Side-chain changes in a minibinder against Stage 0 sporulation protein A homolog

Target, Stage 0 sporulation protein A homolog: MKKTIMIVDDSIVTRNEIEQLLKDTNFDVIYQCRSGEEALEAYEREKPDIVTMDIIMPGIDGIEASKRLLEHHPEAGIIIISSLVYDKTLQMVQKLGPSVPFVFKPIKKSYFIEALIKVSDAISKK

Starting binder: MNLSKEERSDLLDKEFGKVVQGYKARLKVIDKMYLAGIDPAIVNALLQADNDLLDKYKAEYKRLKQ

Modelled complex:
């Protein structure tokens, strides 16, 4: 069963990079957002299984966007993708929930696919 | 450098923050090149170079924080 992906990142080339990493996989990119605000609106319409969320974006950051998303949709599958490596950032992501993986930029395909499988397995049980 | 351990750690965090800011700024330029119709092979090469640089900085940052 294919899981649907919504990509949230303000960079076109980064969104293209993520989409290319998912080519010929069991994950289907159905929507791409440029901001956290757009992601909150689009989630209601698109109902993706999994959201990949960048932290550093204009407007609300990806942590705040993820918090708001989970408040209304506690079963949402979220993967944080970020160039930030600080311990404080990791702690903030861990507070979002036990099943929210963190993928460092630049994105390594093996780590990204592993994170997607973990989230996909978690949401399939519900 | 004759910095204390805490002063060194604070400096590294500050400077690495600037590296991340630079990475994001370069992505904006690369995005504009893509939108302007520059050859996708050139755009991808620039993206990969930017990614490689960030990866090197992250590795060195982690080494120095030990």
């Amino acid at each position: 069963m294919k899981k649907t992906i919504m990509i949230v990142d303000d960079s076109i080339v980064t969104r293209n990079e993520i989409e290319q990493l998912l080519k010929d996989t069991n994950f289907d990119v159905i929507y791409q957002c440029r901001s956290g605000e757009e992601a909150l609106e689009a989630y209601e319409r698109e109902k993706p299984d999994i959201v990949t969320m960048d932290i550093i974006m204009p407007g609300i950051d990806g942590i705040e966007a993820s918090k708001r998303l989970l408040e209304h949709h506690p079963e949402a599958g979220i993967i944080i993708i970020s160039s930030l490596v600080y311990d404080k950032t990791l702690q903030m992501v861990q507070k979002l929930g036990p099943s929210v993986p963190f993928v460092f930029k630049p994105i390594k395909k093996s780590y990204f696919i592993e994170a997607l499988i973990k989230v996909s397995d978690a949401i399939s049980k519900k | 450098m004759n910095l204390s351990k805490e002063e060194r750690s604070d400096l590294l965090d500050k400077e690495f923050g600037k590296v991340v800011q630079g990475y994001k700024a370069r992505l904006k330029v690369i995005d504009k090149m893509y939108l302007a119709g520059i050859d996708p092979a050139i755009v991808n090469a620039l993206l990969q170079a930017d990614n490689d640089l960030l990866d090197k900085y992250k590795a060195e940052y982690k080494r120095l924080k030990q």

All structures and changes in binding described here are computer predictions, with none measured at the bench.

1. With the starting binder as the parent sequence, what does Leu35Met+Asn51Ile do? Computed binding goes down sharply. In the parent, Leu35 on helix 1 rests against target Ile12, while Asn51 on helix 2 hydrogen-bonds to target Glu17 and touches Pro106. The variant has no reliable bound structure, and the two mutations' effects cannot be separated.

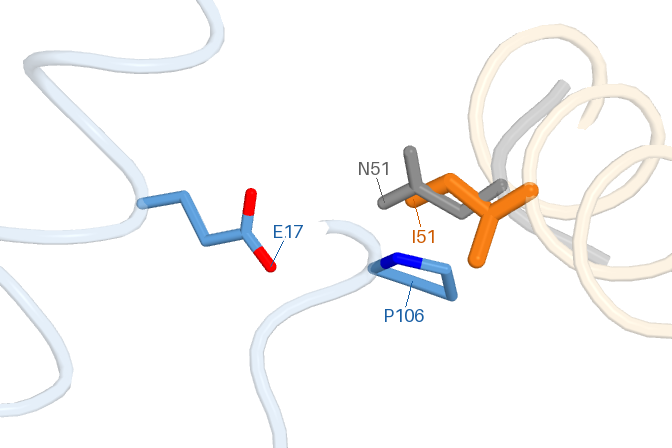
Asn51Ile, with the old side chain in gray, the new one in orange, and target Glu17 and Pro106 in blue. Throughout, dashed lines are the polar contacts of just the one model drawn; a bond that most other predictions lack is treated as absent in the text.

2. How does Leu54Glu, on helix 2, fare? It scores below the parent sequence. Leu54 lies against the nonpolar ring of target Pro106. The glutamate's contacts are uncertain, but a charged group probably pays a price for shedding water there.

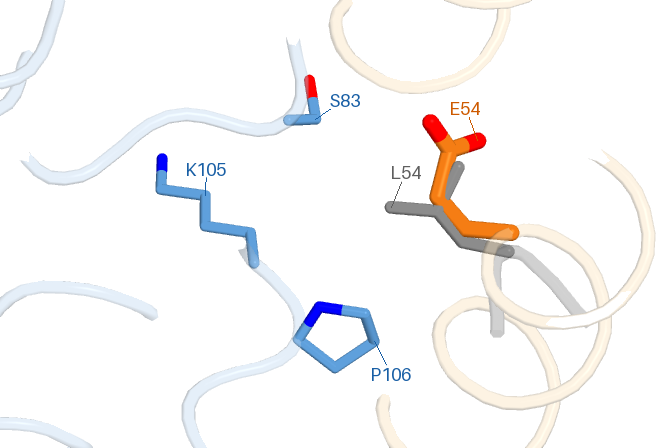
Leu54Glu beside target Ser83, Lys105 and Pro106.

3. What happens with Asn51Phe? Predicted affinity is much lower. The small amide that meets target Glu17 and Pro106 gives way to a large ring, which may not fit, although the complex is too uncertain to confirm this.

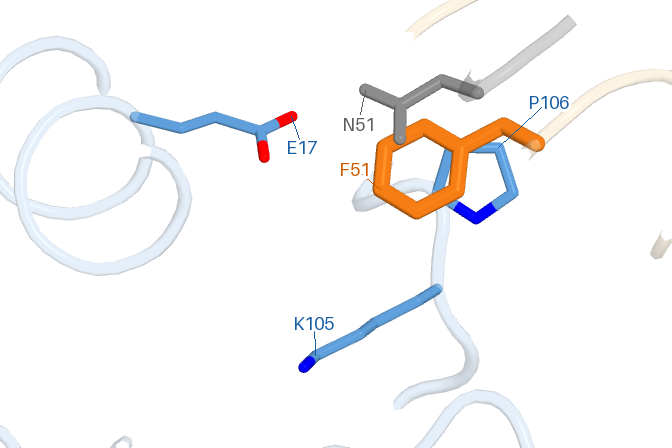
Asn51Phe with target Glu17, Lys105 and Pro106.

4. Does Gln48Asn, on helix 2, make a difference? Computed binding is essentially unchanged, and the parent sequence is kept. Gln48 only grazes target Glu17, so the shorter asparagine gives up little by making no lasting contact. Elsewhere, binder Asp13 settles against target Tyr86 and binder Leu35 leaves target Ile12.

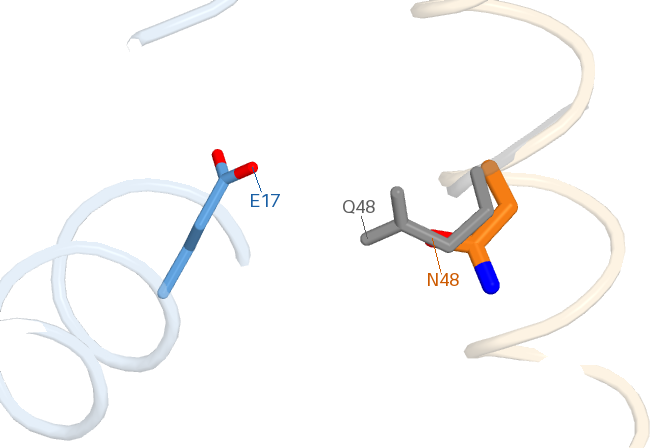
Gln48Asn near target Glu17.

5. Where does Ile30Val+Asp31His, on helix 1, rank? It scores far below the parent sequence, with no dependable placement on the target. Ile30 normally touches target Val13, and Asp31 hydrogen-bonds to target Ser11 and the backbone of Ile12 and Val13. A carboxylate suits the exposed backbone NH groups at the start of a helix, so histidine is a plausible culprit, though neither mutation is tested alone.

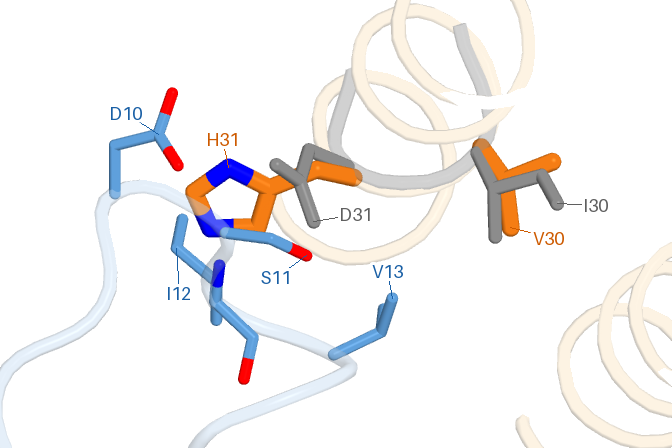
Ile30Val+Asp31His overlaid on the parent's pose, with target Asp10, Ser11, Ile12 and Val13.

6. What is the effect of Tyr61Met, on helix 2? Predicted affinity stays about level, and the mutation is not carried forward. Tyr61 leans on target Val85 and Tyr86, whereas methionine holds neither contact. Binder Asp13 gains packing against target Tyr86, which may compensate.

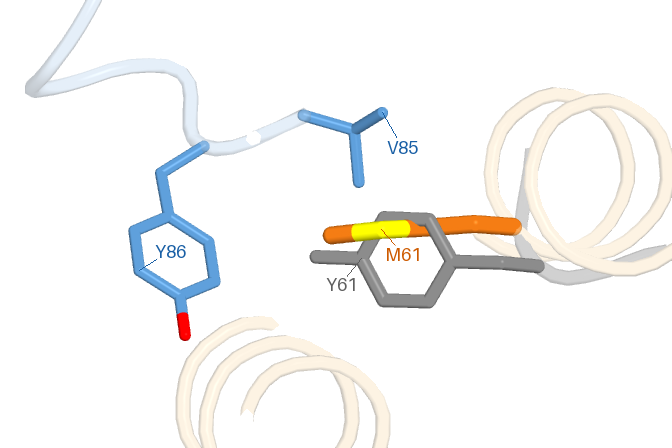
Tyr61Met beside target Val85 and Tyr86.

7. How does Leu54Lys compare with the parent sequence? Computed binding goes down, and the lysine cannot be placed with confidence. Since both charges fall short of leucine beside target Pro106, the likely cause is the loss of a hydrophobic side chain.

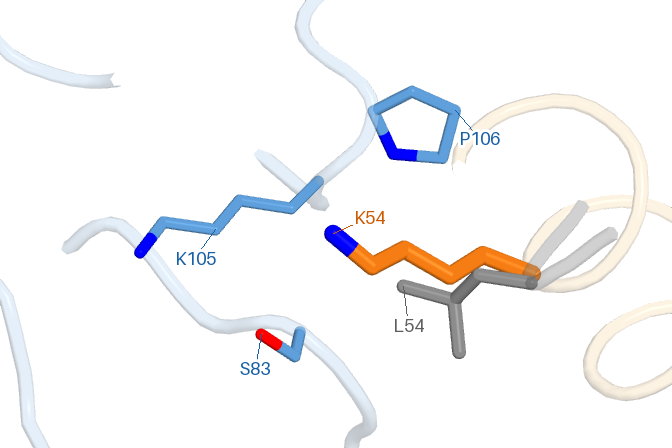
Leu54Lys with target Ser83, Lys105 and Pro106.

8. What follows from Val43Asn, on helix 2? The variant scores far below the parent sequence. Val43 only brushes target Val13 and the new arrangement is unclear, so the contacts do not explain a drop this large. A polar amide might disturb the hydrophobic surroundings or the binder's own fold.

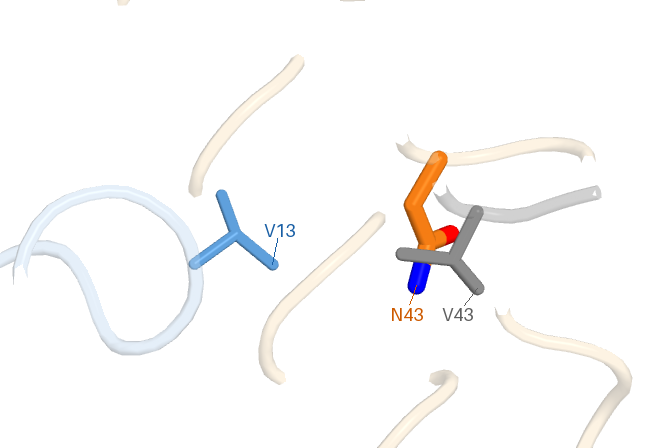
Val43Asn superimposed on the parent's pose, near target Val13.

9. Which way does Leu27Ser+Lys58Ile move predicted affinity? It is much lower. In the parent, Leu27 on helix 1 lightly touches target Ser11, Val13 and Thr14. Lys58 on helix 2 lies along target Val85 and hydrogen-bonds to the backbone of target Lys105, which an isoleucine side chain cannot do. No clear complex emerges, and either mutation could be responsible.

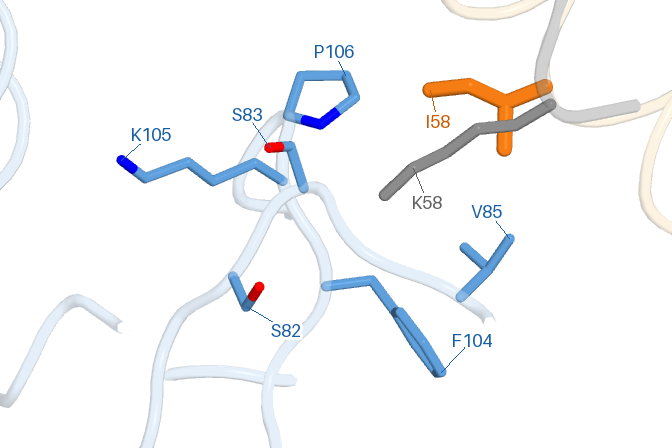
Lys58Ile overlaid on the parent's pose, among target Val85, Phe104, Lys105 and Pro106.

10. What about Asp31Val+Gln48His? Computed binding goes down, leaving the bound geometry in doubt. Valine cannot reproduce the hydrogen bonds from Asp31 to target Ser11, Ile12 and Val13. That seems a likelier cause than altering the marginal contact of Gln48 with target Glu17, but the pair does not settle it.

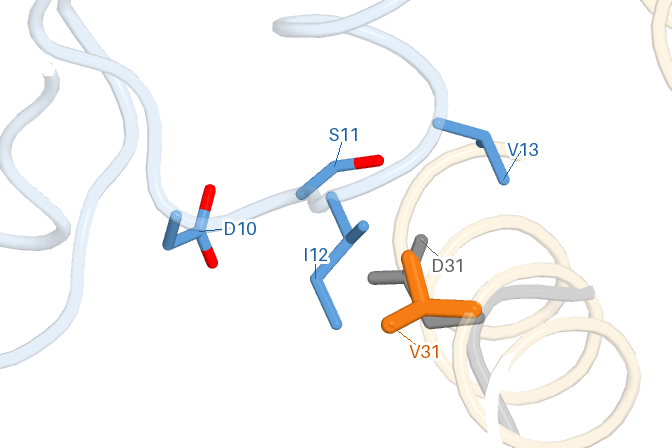
Asp31Val set on the parent's pose, with target Asp10, Ser11, Ile12 and Val13.

11. How does Met1Asn+Leu47Phe fare? It scores above the parent sequence and takes its place. Binder position 1 has no lasting target contact before or after. On helix 2, Leu47 touches only target Val13, while the broader phenylalanine reaches Glu17 too. This extra packing plausibly explains the gain, though it is not isolated. Binder Asn51 loses its hydrogen bond to target Glu17, suggesting that bond is dispensable.

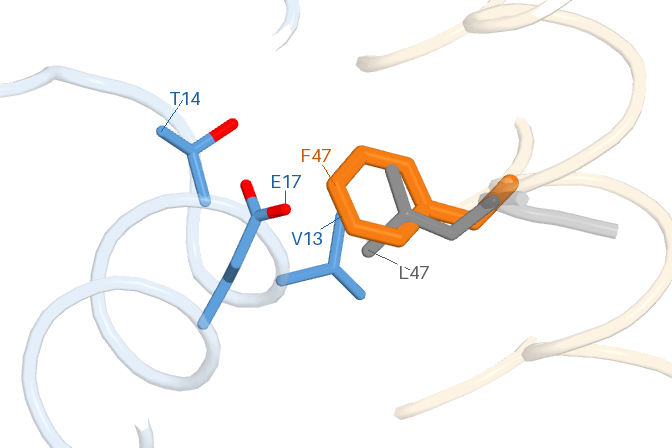
Leu47Phe with target Val13, Thr14 and Glu17.

12. What does Val43Ala do to this new parent sequence? Predicted affinity is lower. Alanine loses valine's faint contact with target Val13. Together with Val43Asn, this suggests that the position needs some nonpolar bulk, perhaps partly to support neighboring binder residues.

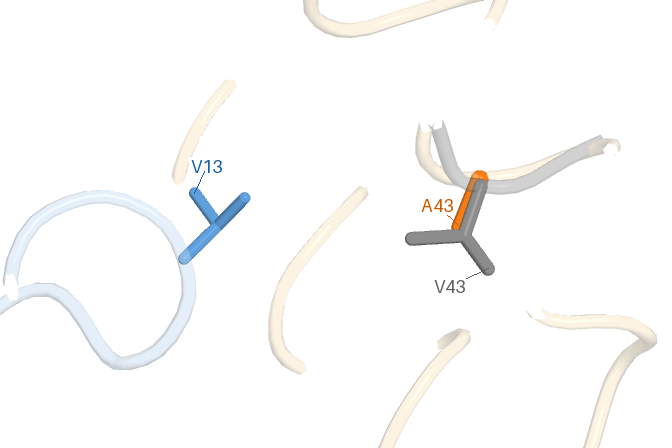
Val43Ala near target Val13.

13. What comes of Phe16Ser, on helix 1? Computed binding goes down steeply, and the binder's position becomes uncertain. Phe16 sits against target Val85, and a small, polar serine probably cannot cover that hydrophobic surface.

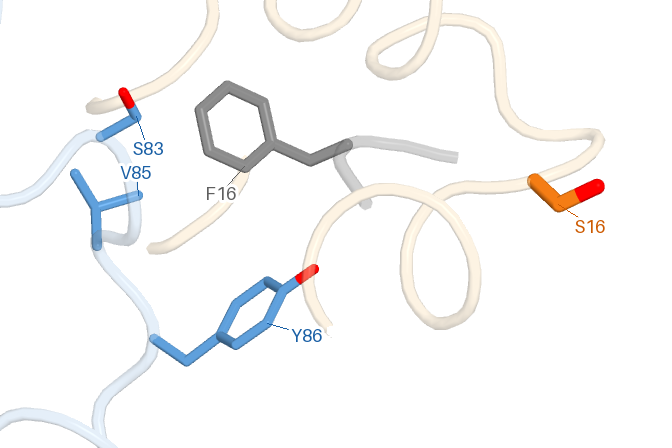
Phe16Ser overlaid on the parent's pose, with target Ser83, Val85 and Tyr86.

14. Where does Leu46Ala, on helix 2, rank? It scores above the parent sequence and is carried forward. Neither side chain steadily touches the target, so the contacts offer no explanation. The effect may be indirect, through the way the binder's helices sit together.

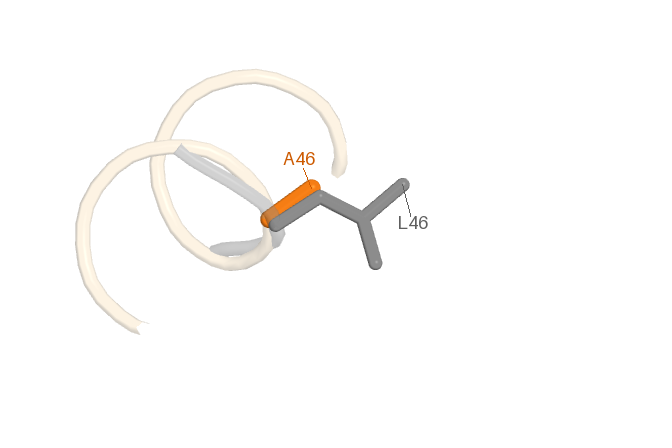
Leu46Ala, with no target residue close enough to draw.

15. What happens with Tyr57Gly, also on helix 2? Predicted affinity is higher, and this variant becomes the parent sequence. Neither residue makes a lasting target contact, but binder Tyr34 gains a hydrogen bond to target Asn16. Glycine usually destabilizes a helix, yet removing the ring may let the binder settle differently.

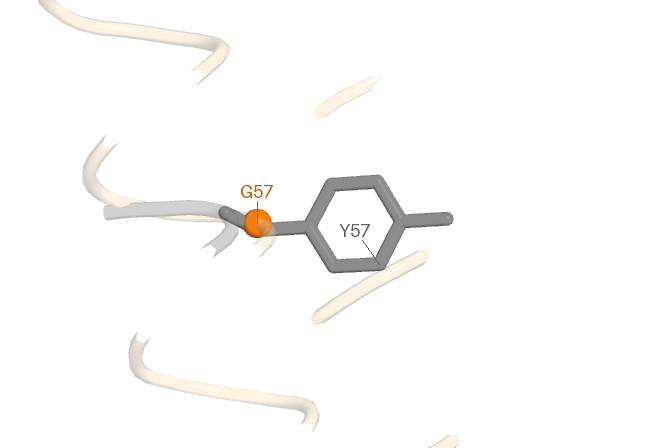
Tyr57Gly, with no target residue within drawing distance.

16. How does Tyr34Asn+Leu54Ile compare? It scores far below the parent sequence and yields no trustworthy complex. Tyr34 on helix 1 covers target Ile12 and Val13 besides bonding to Asn16, and Leu54 nestles against target Ser83, Lys105 and Pro106. Asparagine lacks the ring's reach and isoleucine branches closer to the backbone, so either or both could spoil the fit.

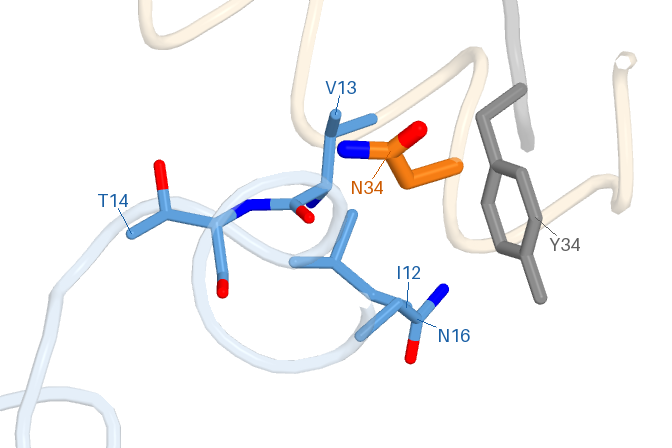
Tyr34Asn superimposed on the parent's pose, with target Ile12, Val13, Thr14 and Asn16.

17. What does Leu27Ser do alone? Computed binding goes down by a wide margin. Leu27 now packs against target Ser11, while serine keeps no steady contact, and a new contact between binder Tyr23 and target Ser83 does not make up the loss. This mutation could therefore account for variant 9, leaving the effect of Lys58Ile unknown.

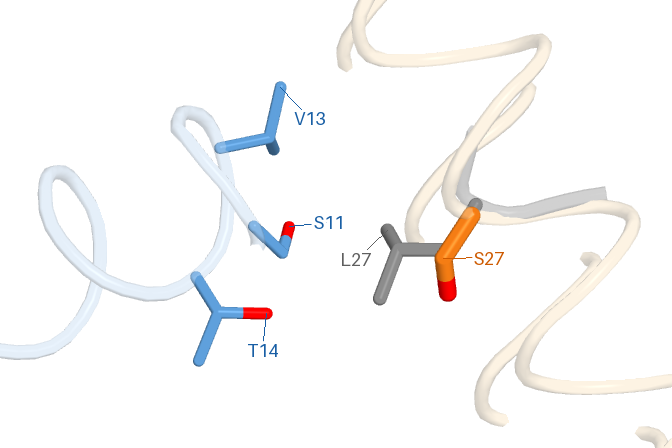
Leu27Ser beside target Ser11, Val13 and Thr14.

18. And what of Leu27Val? Predicted affinity is lower, though by less than with serine. Valine only skims target Ser11, Val13 and Thr14. Binder Val20 gains contact with target Ser83 and binder Asp55 forms a salt bridge with target Lys108, but binder Tyr34 loses its bond to target Asn16. The order of leucine, valine and serine suggests that both reach and nonpolar character matter.

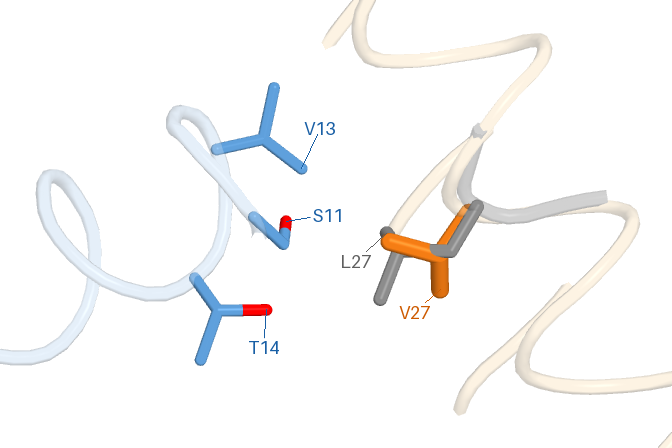
Leu27Val beside target Ser11, Val13 and Thr14.

The best design is variant 15, which carries Met1Asn+Leu46Ala+Leu47Phe+Tyr57Gly. It scores far above the starting binder, and its interface is predicted with confidence.

Final binder: NNLSKEERSDLLDKEFGKVVQGYKARLKVIDKMYLAGIDPAIVNAAFQADNDLLDKGKAEYKRLKQ

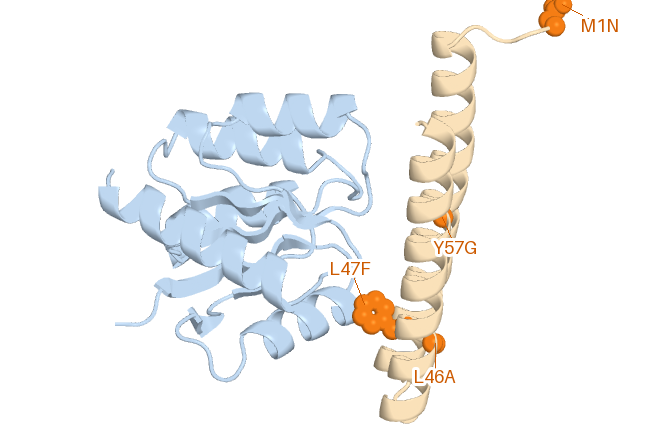
The final complex, with the target in pale blue, the binder in pale orange and the side chains that differ from the start as orange spheres.

The predictions favor a binder that surrounds target Ser11, Ile12 and Val13 with substantial nonpolar or aromatic side chains: Leu27, Ile30, Tyr34 and Phe47, with Val43 at the edge. Among them, binder Asp31 supplies a carboxylate for hydrogen bonds to the start of that target helix. They also favor an aromatic Phe16 against target Val85 and Tyr86, and a hydrophobic Leu54 with a compact Asn51 at target Pro106.

Binder Lys24 forms salt bridges with target Asp10 and Asp54, binder Val20 meets target Leu84, and binder Asp13 and Gly17 offer backbone hydrogen bonds to target Tyr86. These contacts, like those of binder Lys58, appear in the modelled complex but are not tested individually.

The predictions argue against charge at binder position 54, a bulky ring at 51, serine at 16, and smaller or polar side chains at 27 and 43. Replacing Asp31 or Tyr34 also looks risky, on the evidence of paired mutations only. Binder positions 48 and 61 tolerate asparagine and methionine respectively, and small residues are favored at 46 and 57, which make no steady contact with the target.